Interviewer: What is the target, and where does the binder sit?

Designer: It is a class IV adenylate cyclase from the TACK group of archaea. The site runs across several strands and their flanking helices. Every structure and binding outcome here comes from prediction, and none from measurement.

Interviewer: The target sequence is: MIEVELKYRVYNYRGILNRLKDIGAEYVGKEYEVDYYLQHPCRDFKLSDEALRIRVSDSGYFITYKGPRISDRAKTRYEIESKVNDYNLFLELFNRLGFEIYAVIRKTRRIYRYGEIKISLDYVEGLGDFIEVELHARDESHAREVEDTLREFITRLDIDPDKKILKSYLELYLEKHHLR

The starting 67-residue minibinder is: QDRRDRDDDDEFDLEEYERERELFRQMNELVDEFLEAWARGGSPEELQRYREQLRRLFREFRRLTRR

In silico complex, binder last:
């Protein structure tokens, strides 16, 4: 399972909300999320373009691994994710294995759906406002078609699809804090 | 008329938005306190206290702009 995701800065938050309603996107809800990013004790995830994340939110707790980027056109990565019942247990487990928290990303997220497309309108502490649109692809060959679908969708929100941001919130956070 | 109706239909409420941002700040401060305790090797009881406080703020956050 491949997650295909496009990210853009938002300069007109209210305008995006209006466009989402106008095109008929369904409001799903909103969340506070804190993402604890964990660094491997022997492998530099920043250099290998990997991430291990524990997400704590009011809707649940998740452990996510994200592999290196597959595509230069979108934030396409191999992803392994599982919901868990006790995130503190996994924080301790990984700490005992030598992993350390090296970044903490905090955001509020408003979630919409348009068909199978998930839309996230985010306010990220220290980074500002963003919109992410994502859709799953069966494999790498299908991912290109999915990317084109998402780009067309972004155009309907009056956003220039060529202004996409390929960096993750983690990468943006690390650049801002000079934590290479 | 249509413009005014669309503004109402988008359900944007500046006062509630600002309350959400204040609550966001409060939750972030609590996360900072949790992380400080975690880094010091805080007891399971201390860490659980921060987690429970955060969970209460989560519930308040979800209630602010319910439909």
């Amino acid at each position: 399972m491949i997650e295909v995701e496009l990210k853009y800065r938002v300069y007109n938050y209210r305008g995006i909300l209006n466009r989402l309603k106008d095109i008929g996107a369904e409001y799903v809800g909103k969340e506070y999320e804190v993402d604890y990013y964990l660094q491997h004790p022997c492998r530099d995830f920043k250099l290998s373009d990997e991430a291990l994340r524990i997400r704590v939110s009011d809707s649940g707790y998740f452990i996510t691994y994200k592999g290196p980027r597959i595509s230069d056109r979108a934030k396409t990565r191999y992803e392994i994710e599982s919901k868990v019942n006790d995130y503190n247990l996994f924080l301790e487990l990984f700490n005992r294995l030598g992993f350390e928290i090296y970044a903490v990303i905090r955001k509020t997220r408003r979630i919409y759906r348009y068909g199978e497309i998930k839309i996230s309108l985010d306010y990220v502490e220290g980074l500002g406002d963003f919109i992410e649109v994502e859709l799953h692809a069966r494999d790498e060959s299908h991912a290109r078609e999915v990317e084109d679908t998402l780009r067309e969708f972004i155009t309907r929100l009056d956003i220039d699809p060529d202004k996409k941001i390929l960096k993750s919130y983690l990468e943006l956070y690390l650049e801002k804090h000079h934590l290479r | 008329q249509d413009r005014r109706d669309r503004d109402d239909d988008d359900e944007f409420d500046l006062e509630e938005y600002e309350r959400e941002r204040e609550l966001f700040r409060q939750m972030n401060e609590l996360v900072d306190e949790f992380l400080e305790a975690w880094a010091r090797g805080g007891s399971p009881e201390e860490l659980q206290r921060y987690r429970e406080q955060l969970r209460r703020l989560f519930r308040e956050f979800r209630r602010l702009t319910r439909r």

I'm tempted to drop the variant with binder changes Phe58Arg and Phe61Thr. Would I miss a better binder?

Designer: No, predicted binding is about the same, so the starting design remains the incumbent. In helix 3, Arg58 adds a salt bridge to target Asp58 and hydrogen bonds to the target's backbone. Thr61 gives up the ring's packing on target Lys30, Glu31, Tyr32 and Thr108. Gain and loss may cancel.

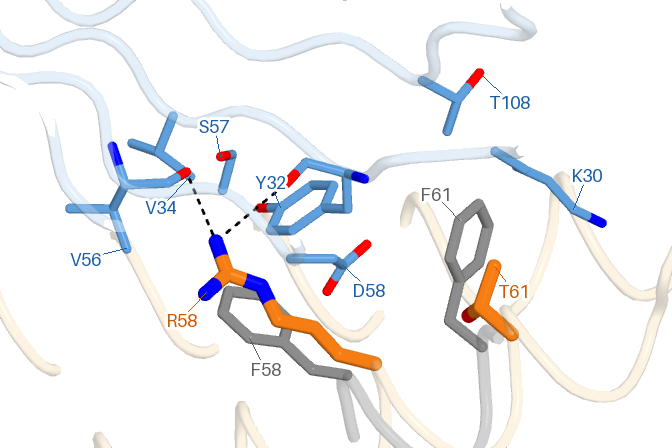
Phe58Arg and Phe61Thr near target Lys30, Tyr32 and Asp58, with old side chains gray, new ones orange and target residues blue. In every panel, a dashed line is a polar contact in that particular model; a bond that most other predictions lack is treated as absent in the text.

Interviewer: Say what Met27Trp, Phe34Val, Phe61Tyr and Arg67Phe do to the interaction.

Designer: They are predicted to loosen it greatly, so the incumbent stays. The model cannot place this variant reliably. Trp27 may crowd target Tyr32, where methionine rested, and Val34 may fall short of target Leu91, but no change can be singled out.

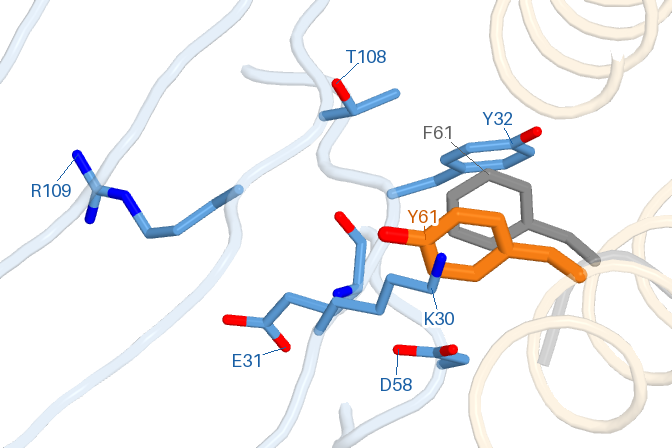
Phe61Tyr beside target Lys30, Glu31, Tyr32 and Thr108.

Interviewer: Do Asp5Leu and Asp13Thr make the binder stick better?

Designer: Yes, predicted binding improves, and this becomes the incumbent. Neither aspartate had a steady contact, nor does Leu5, and Thr13 only grazes target Arg14. However, neighboring binder Phe12 gains backbone hydrogen bonds to target Arg14 and Asn18, so the loop may settle better.

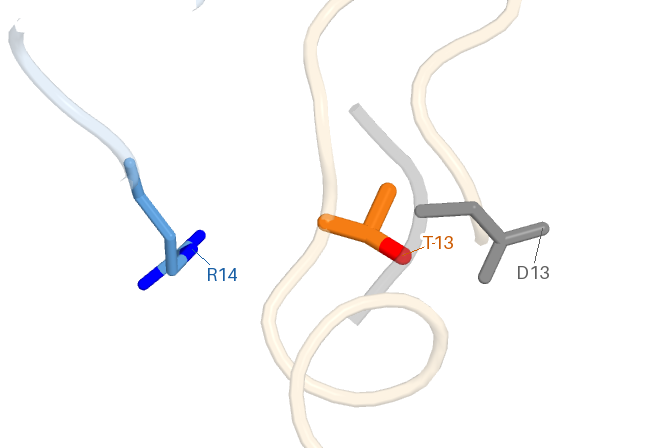
Asp13Thr beside target Arg14.

Interviewer: Would dropping Leu14Ile with Phe61Ala cost me a better binder?

Designer: No, binding is expected to decline, so drop it. Binder residue 14 skims target Arg14 either way. Ala61 touches target Tyr32 but loses the ring's packing on Lys30, Glu31 and Thr108, while binder Phe12 loses its new hydrogen bonds. Either loss could matter.

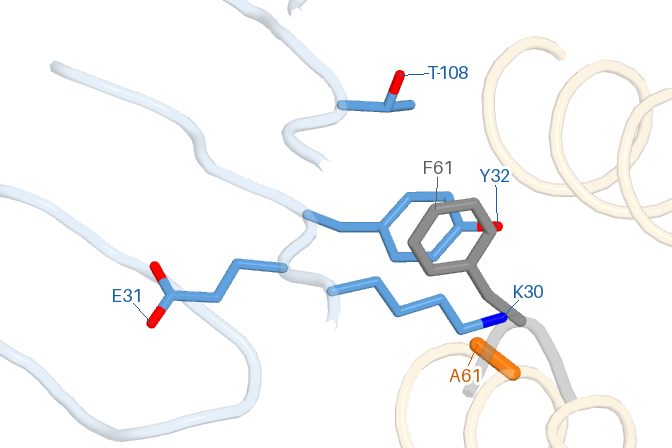
Phe61Ala among target Lys30, Glu31, Tyr32 and Thr108.

Interviewer: What do Glu20Lys and Arg66His do to the interaction?

Designer: They loosen it sharply in the prediction, leaving no dependable pose, and we keep the incumbent. Binder Glu20, in helix 2, formed salt bridges with target Lys30 and Arg110, which a lysine would repel. Binder Arg66 only brushed target Tyr27, so the charge reversal is the likelier cause.

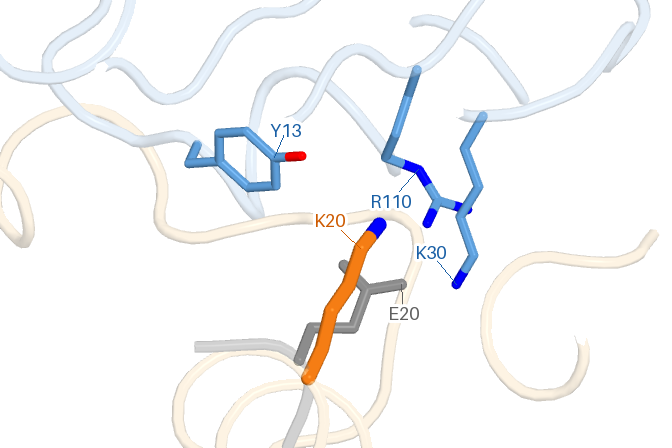
Glu20Lys overlaid on the earlier design's pose, near target Tyr13, Lys30 and Arg110.

Interviewer: Does Phe12Thr with Val31Ile, Leu35Phe and Arg66Glu improve binding?

Designer: No, modelled binding is worse, and the incumbent stands. Thr12 loses the loop's hold on target Arg14, Leu17 and Asn18. In helix 2, Ile31 keeps target Tyr32 but leaves Val34 and Arg106, while Phe35 trades target Tyr36 and Val104 for Leu91. The larger side chains may fit this surface less well.

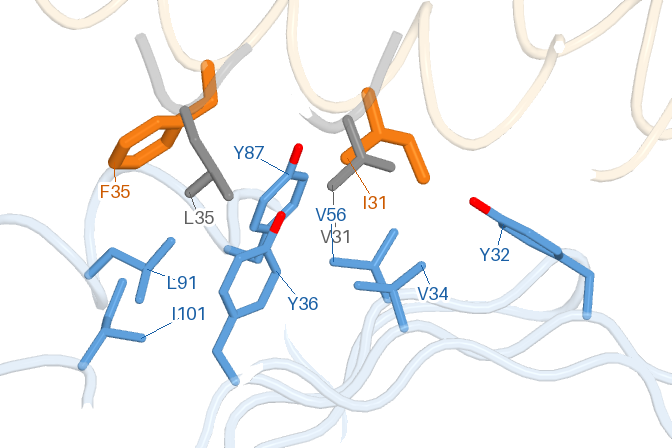
Val31Ile and Leu35Phe near target Tyr32, Val34, Tyr36 and Leu91.

Interviewer: I might skip Glu11Gln, Arg21Ile, Asn28Met and Leu64Tyr. Would that be a loss?

Designer: No, predicted binding falls steeply, so skip it. No convincing placement emerges. Binder Arg21 paired with target Asp129, and binder Asn28 hydrogen-bonded to target Tyr32 and Arg106. Greasy side chains are poor substitutes in such polar roles, though the other changes may share the blame.

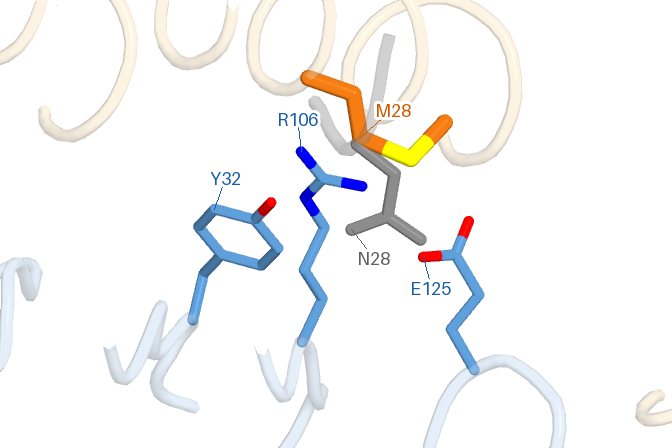
Asn28Met near target Tyr32, Arg106 and Glu125.

Interviewer: Tell me how Asp10Glu, Glu20Asn, Leu47Pro and Thr65Ile affect the interaction.

Designer: It is predicted to become far looser, with no trustworthy pose, so the incumbent holds. Asn20 lacks the charge that paired with target Lys30 and Arg110. Binder Leu47 hardly met the target, but proline there could disrupt helix 3.

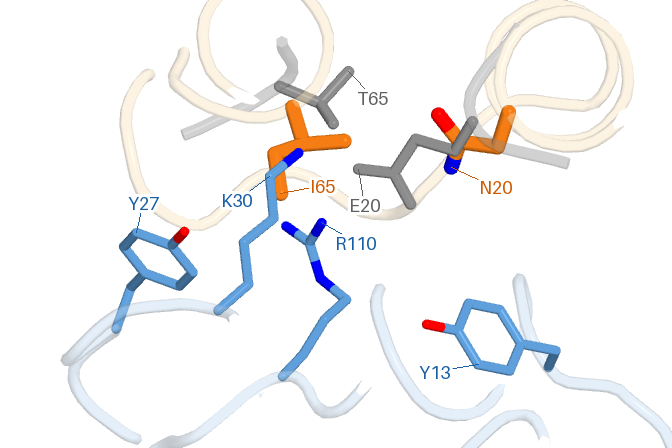
Thr65Ile and Glu20Asn overlaid on the earlier design's pose, near target Tyr27, Lys30 and Arg110.

Interviewer: Do Tyr17Phe, Trp38Phe, Phe58Met and Arg62Gln help it stick?

Designer: Yes, computed binding improves, and all four carry forward. Phe17 still rests on target Tyr13 and Arg14, and Met58 on target Tyr32, Ser57 and Asp58. Phe38 keeps target Leu91, exchanging Asn95 and Ile101 for Glu92. Gln62 gives up a salt bridge to target Asp58. Binder Leu54 now reaches target Tyr32, so slimmer side chains may let the helices seat better, but the contacts offer no clear explanation.

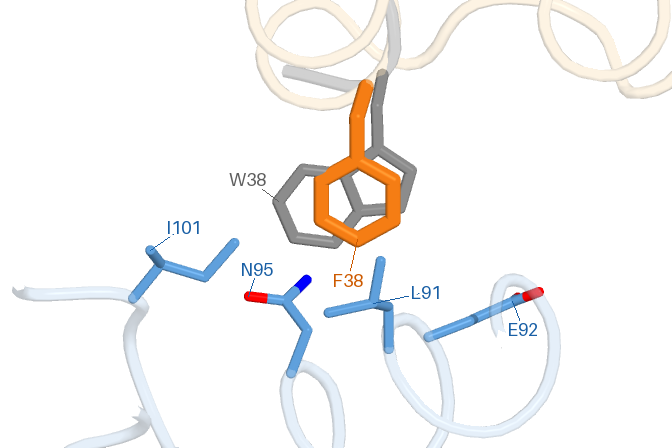
Trp38Phe near target Leu91, Glu92, Asn95 and Ile101.

Interviewer: If I leave out Asn28Asp, Leu47Ile, Leu54Ile and Leu64Tyr, do I miss a better binder?

Designer: No, expected binding is far worse, so leave it out. The pose is too uncertain to read. Asp28 removes an amide beside target Tyr32 and Arg106, and two isoleucines, branched close to the backbone, might strain helix 3. Leu64Tyr has now appeared in two such variants, but never alone.

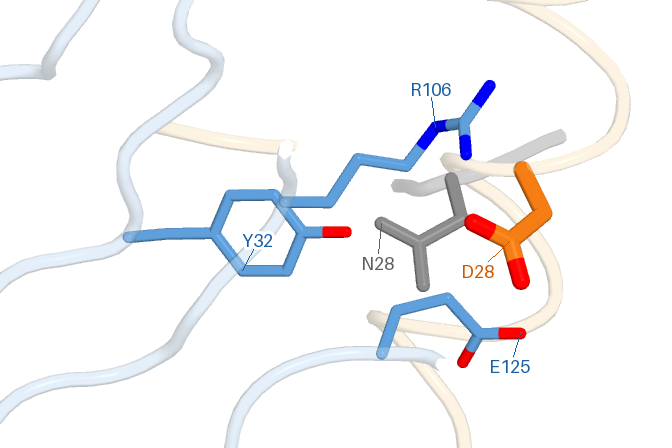
Asn28Asp near target Tyr32, Arg106 and Glu125.

Interviewer: Say what Phe34Tyr, Ala39Lys, Phe61Trp and Leu64Val do.

Designer: They tighten the predicted interaction, giving a new incumbent. Tyr34 keeps its packing on target Tyr87, Asn88 and Leu91, reaches Tyr36 and adds a hydrogen bond to Asn88. The broader Trp61 covers target Tyr32 as well as Lys30, Glu31 and Thr108. Binder Gln62 now hydrogen-bonds to target Asp58 and the Lys30 backbone. Lys39 has no steady contact and Val64 loses a backbone hydrogen bond, so the rings are the likelier contributors.

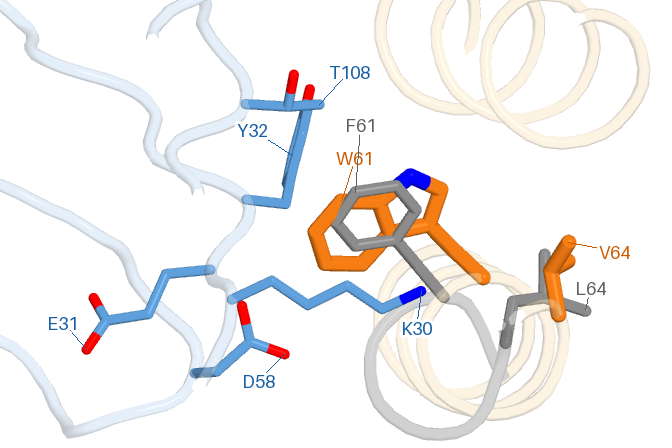
Phe61Trp and Leu64Val near target Lys30, Glu31, Tyr32 and Thr108.

Interviewer: Does it stick better with Thr13Gly, Leu14Tyr, Leu35Glu and Gln62Asn?

Designer: No, predicted binding is much worse, and the incumbent stays. The shorter Asn62 loses both of glutamine's hydrogen bonds. Glu35 gains a salt bridge to target Arg106, but brings charge where leucine lightly touched target Tyr36, Ile101 and Val104. Binder Phe12 also stops packing on target Arg14, perhaps because Gly13 loosens the loop.

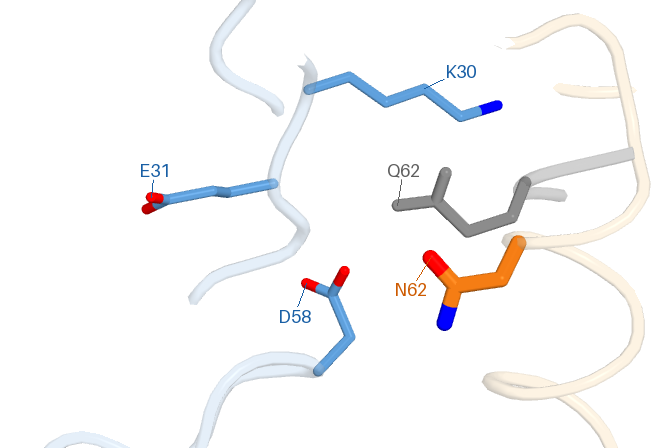
Gln62Asn near target Lys30, Glu31 and Asp58.

Interviewer: I'm inclined to drop Phe17Met, Asn28Asp, Phe38Tyr and Leu54Lys. Should I keep it?

Designer: No, drop it; modelled binding declines sharply. The contacts explain little, since Met17 keeps its partners, Asp28 keeps its hydrogen bonds, and Tyr38 still meets target Leu91. Possibly it is costly to put charged Lys54 against target Tyr32, or Asp28 near target Glu125.

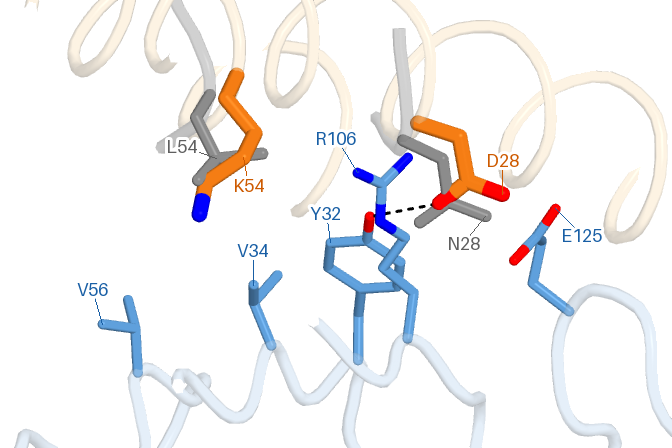
Asn28Asp and Leu54Lys near target Tyr32, Arg106 and Glu125.

Interviewer: What happens to the interaction with Phe12Glu, Met27Val, Gln62Glu and Arg66Val?

Designer: It loosens in the prediction, so we keep the incumbent. Glu12 abandons the patch around target Tyr13 and Arg14, and Val27 no longer reaches target Tyr32. Glu62 replaces hydrogen bonds with a like charge beside target Asp58. Val66 gains contact with target Arg110, evidently too little to compensate.

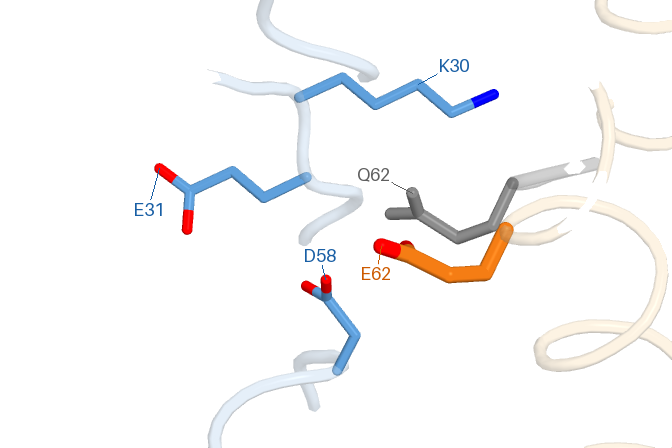
Gln62Glu near target Lys30, Glu31 and Asp58.

Interviewer: Do Thr13Ser, Phe24Thr, Arg51Gln and Trp61Phe improve its grip?

Designer: No, predicted binding is worse, and the incumbent stands. Binder Phe24 spanned target Tyr32, Arg106, Lys107, Thr108, Tyr123 and Glu125, whereas Thr24 touches only Thr108. Gln51 loses the salt bridge to target Asp86, and binder Arg21 loses its own to target Asp129. Phe61 keeps tryptophan's partners, so those other losses probably matter more.

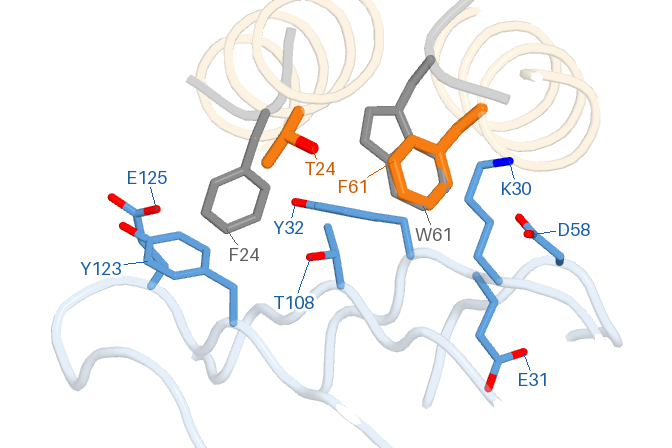
Trp61Phe and Phe24Thr near target Lys30, Tyr32, Thr108 and Tyr123.

Interviewer: Which design is best overall?

Designer: The incumbent, which combines Asp5Leu, Asp13Thr, Tyr17Phe, Phe34Tyr, Trp38Phe, Ala39Lys, Phe58Met, Phe61Trp, Arg62Gln and Leu64Val. It is predicted to bind far better than the start, with a confidently modelled interface.

Its sequence is: QDRRLRDDDDEFTLEEFERERELFRQMNELVDEYLEAFKRGGSPEELQRYREQLRRLMREWQRVTRR

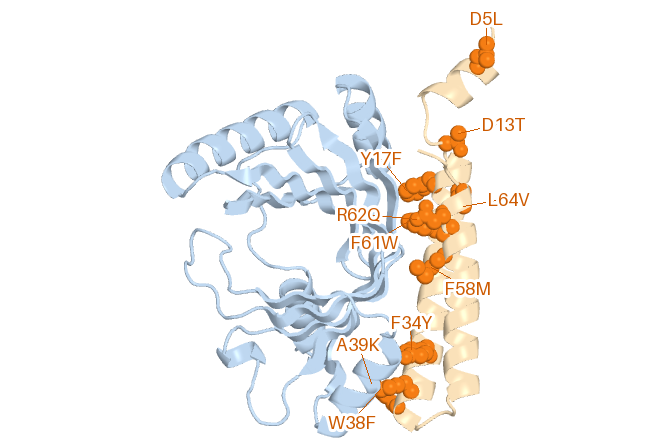
The final complex, with the target pale blue, the binder pale orange and side chains that differ from the start as orange spheres.

Interviewer: So what does this target want from a binder?

Designer: The predictions favor nonpolar cover around target Tyr32, from binder Phe24, Met27, Leu54, Met58 and Trp61. They favor rings on both flanks: binder Phe12 and Phe17 at target Tyr13 and Arg14, and binder Tyr34 and Phe38 at target Leu91.

They also favor matched charges, with binder Glu20 at target Lys30 and Arg110, binder Arg21 at target Asp129, binder Asp32 at target Arg106 and binder Arg51 at target Asp86. Neutral amides suit binder positions 28 and 62, where Asn28 bonds to target Tyr32 and Gln62 is long enough to link target Lys30 and Asp58.

Changes came in groups, so individual roles are inferred. Still, the predictions argue against losing the rings at binder positions 12 and 24, removing the negative charge at 20, or adding charge at 28, 35 or 54. A new salt bridge need not pay for the packing lost around it.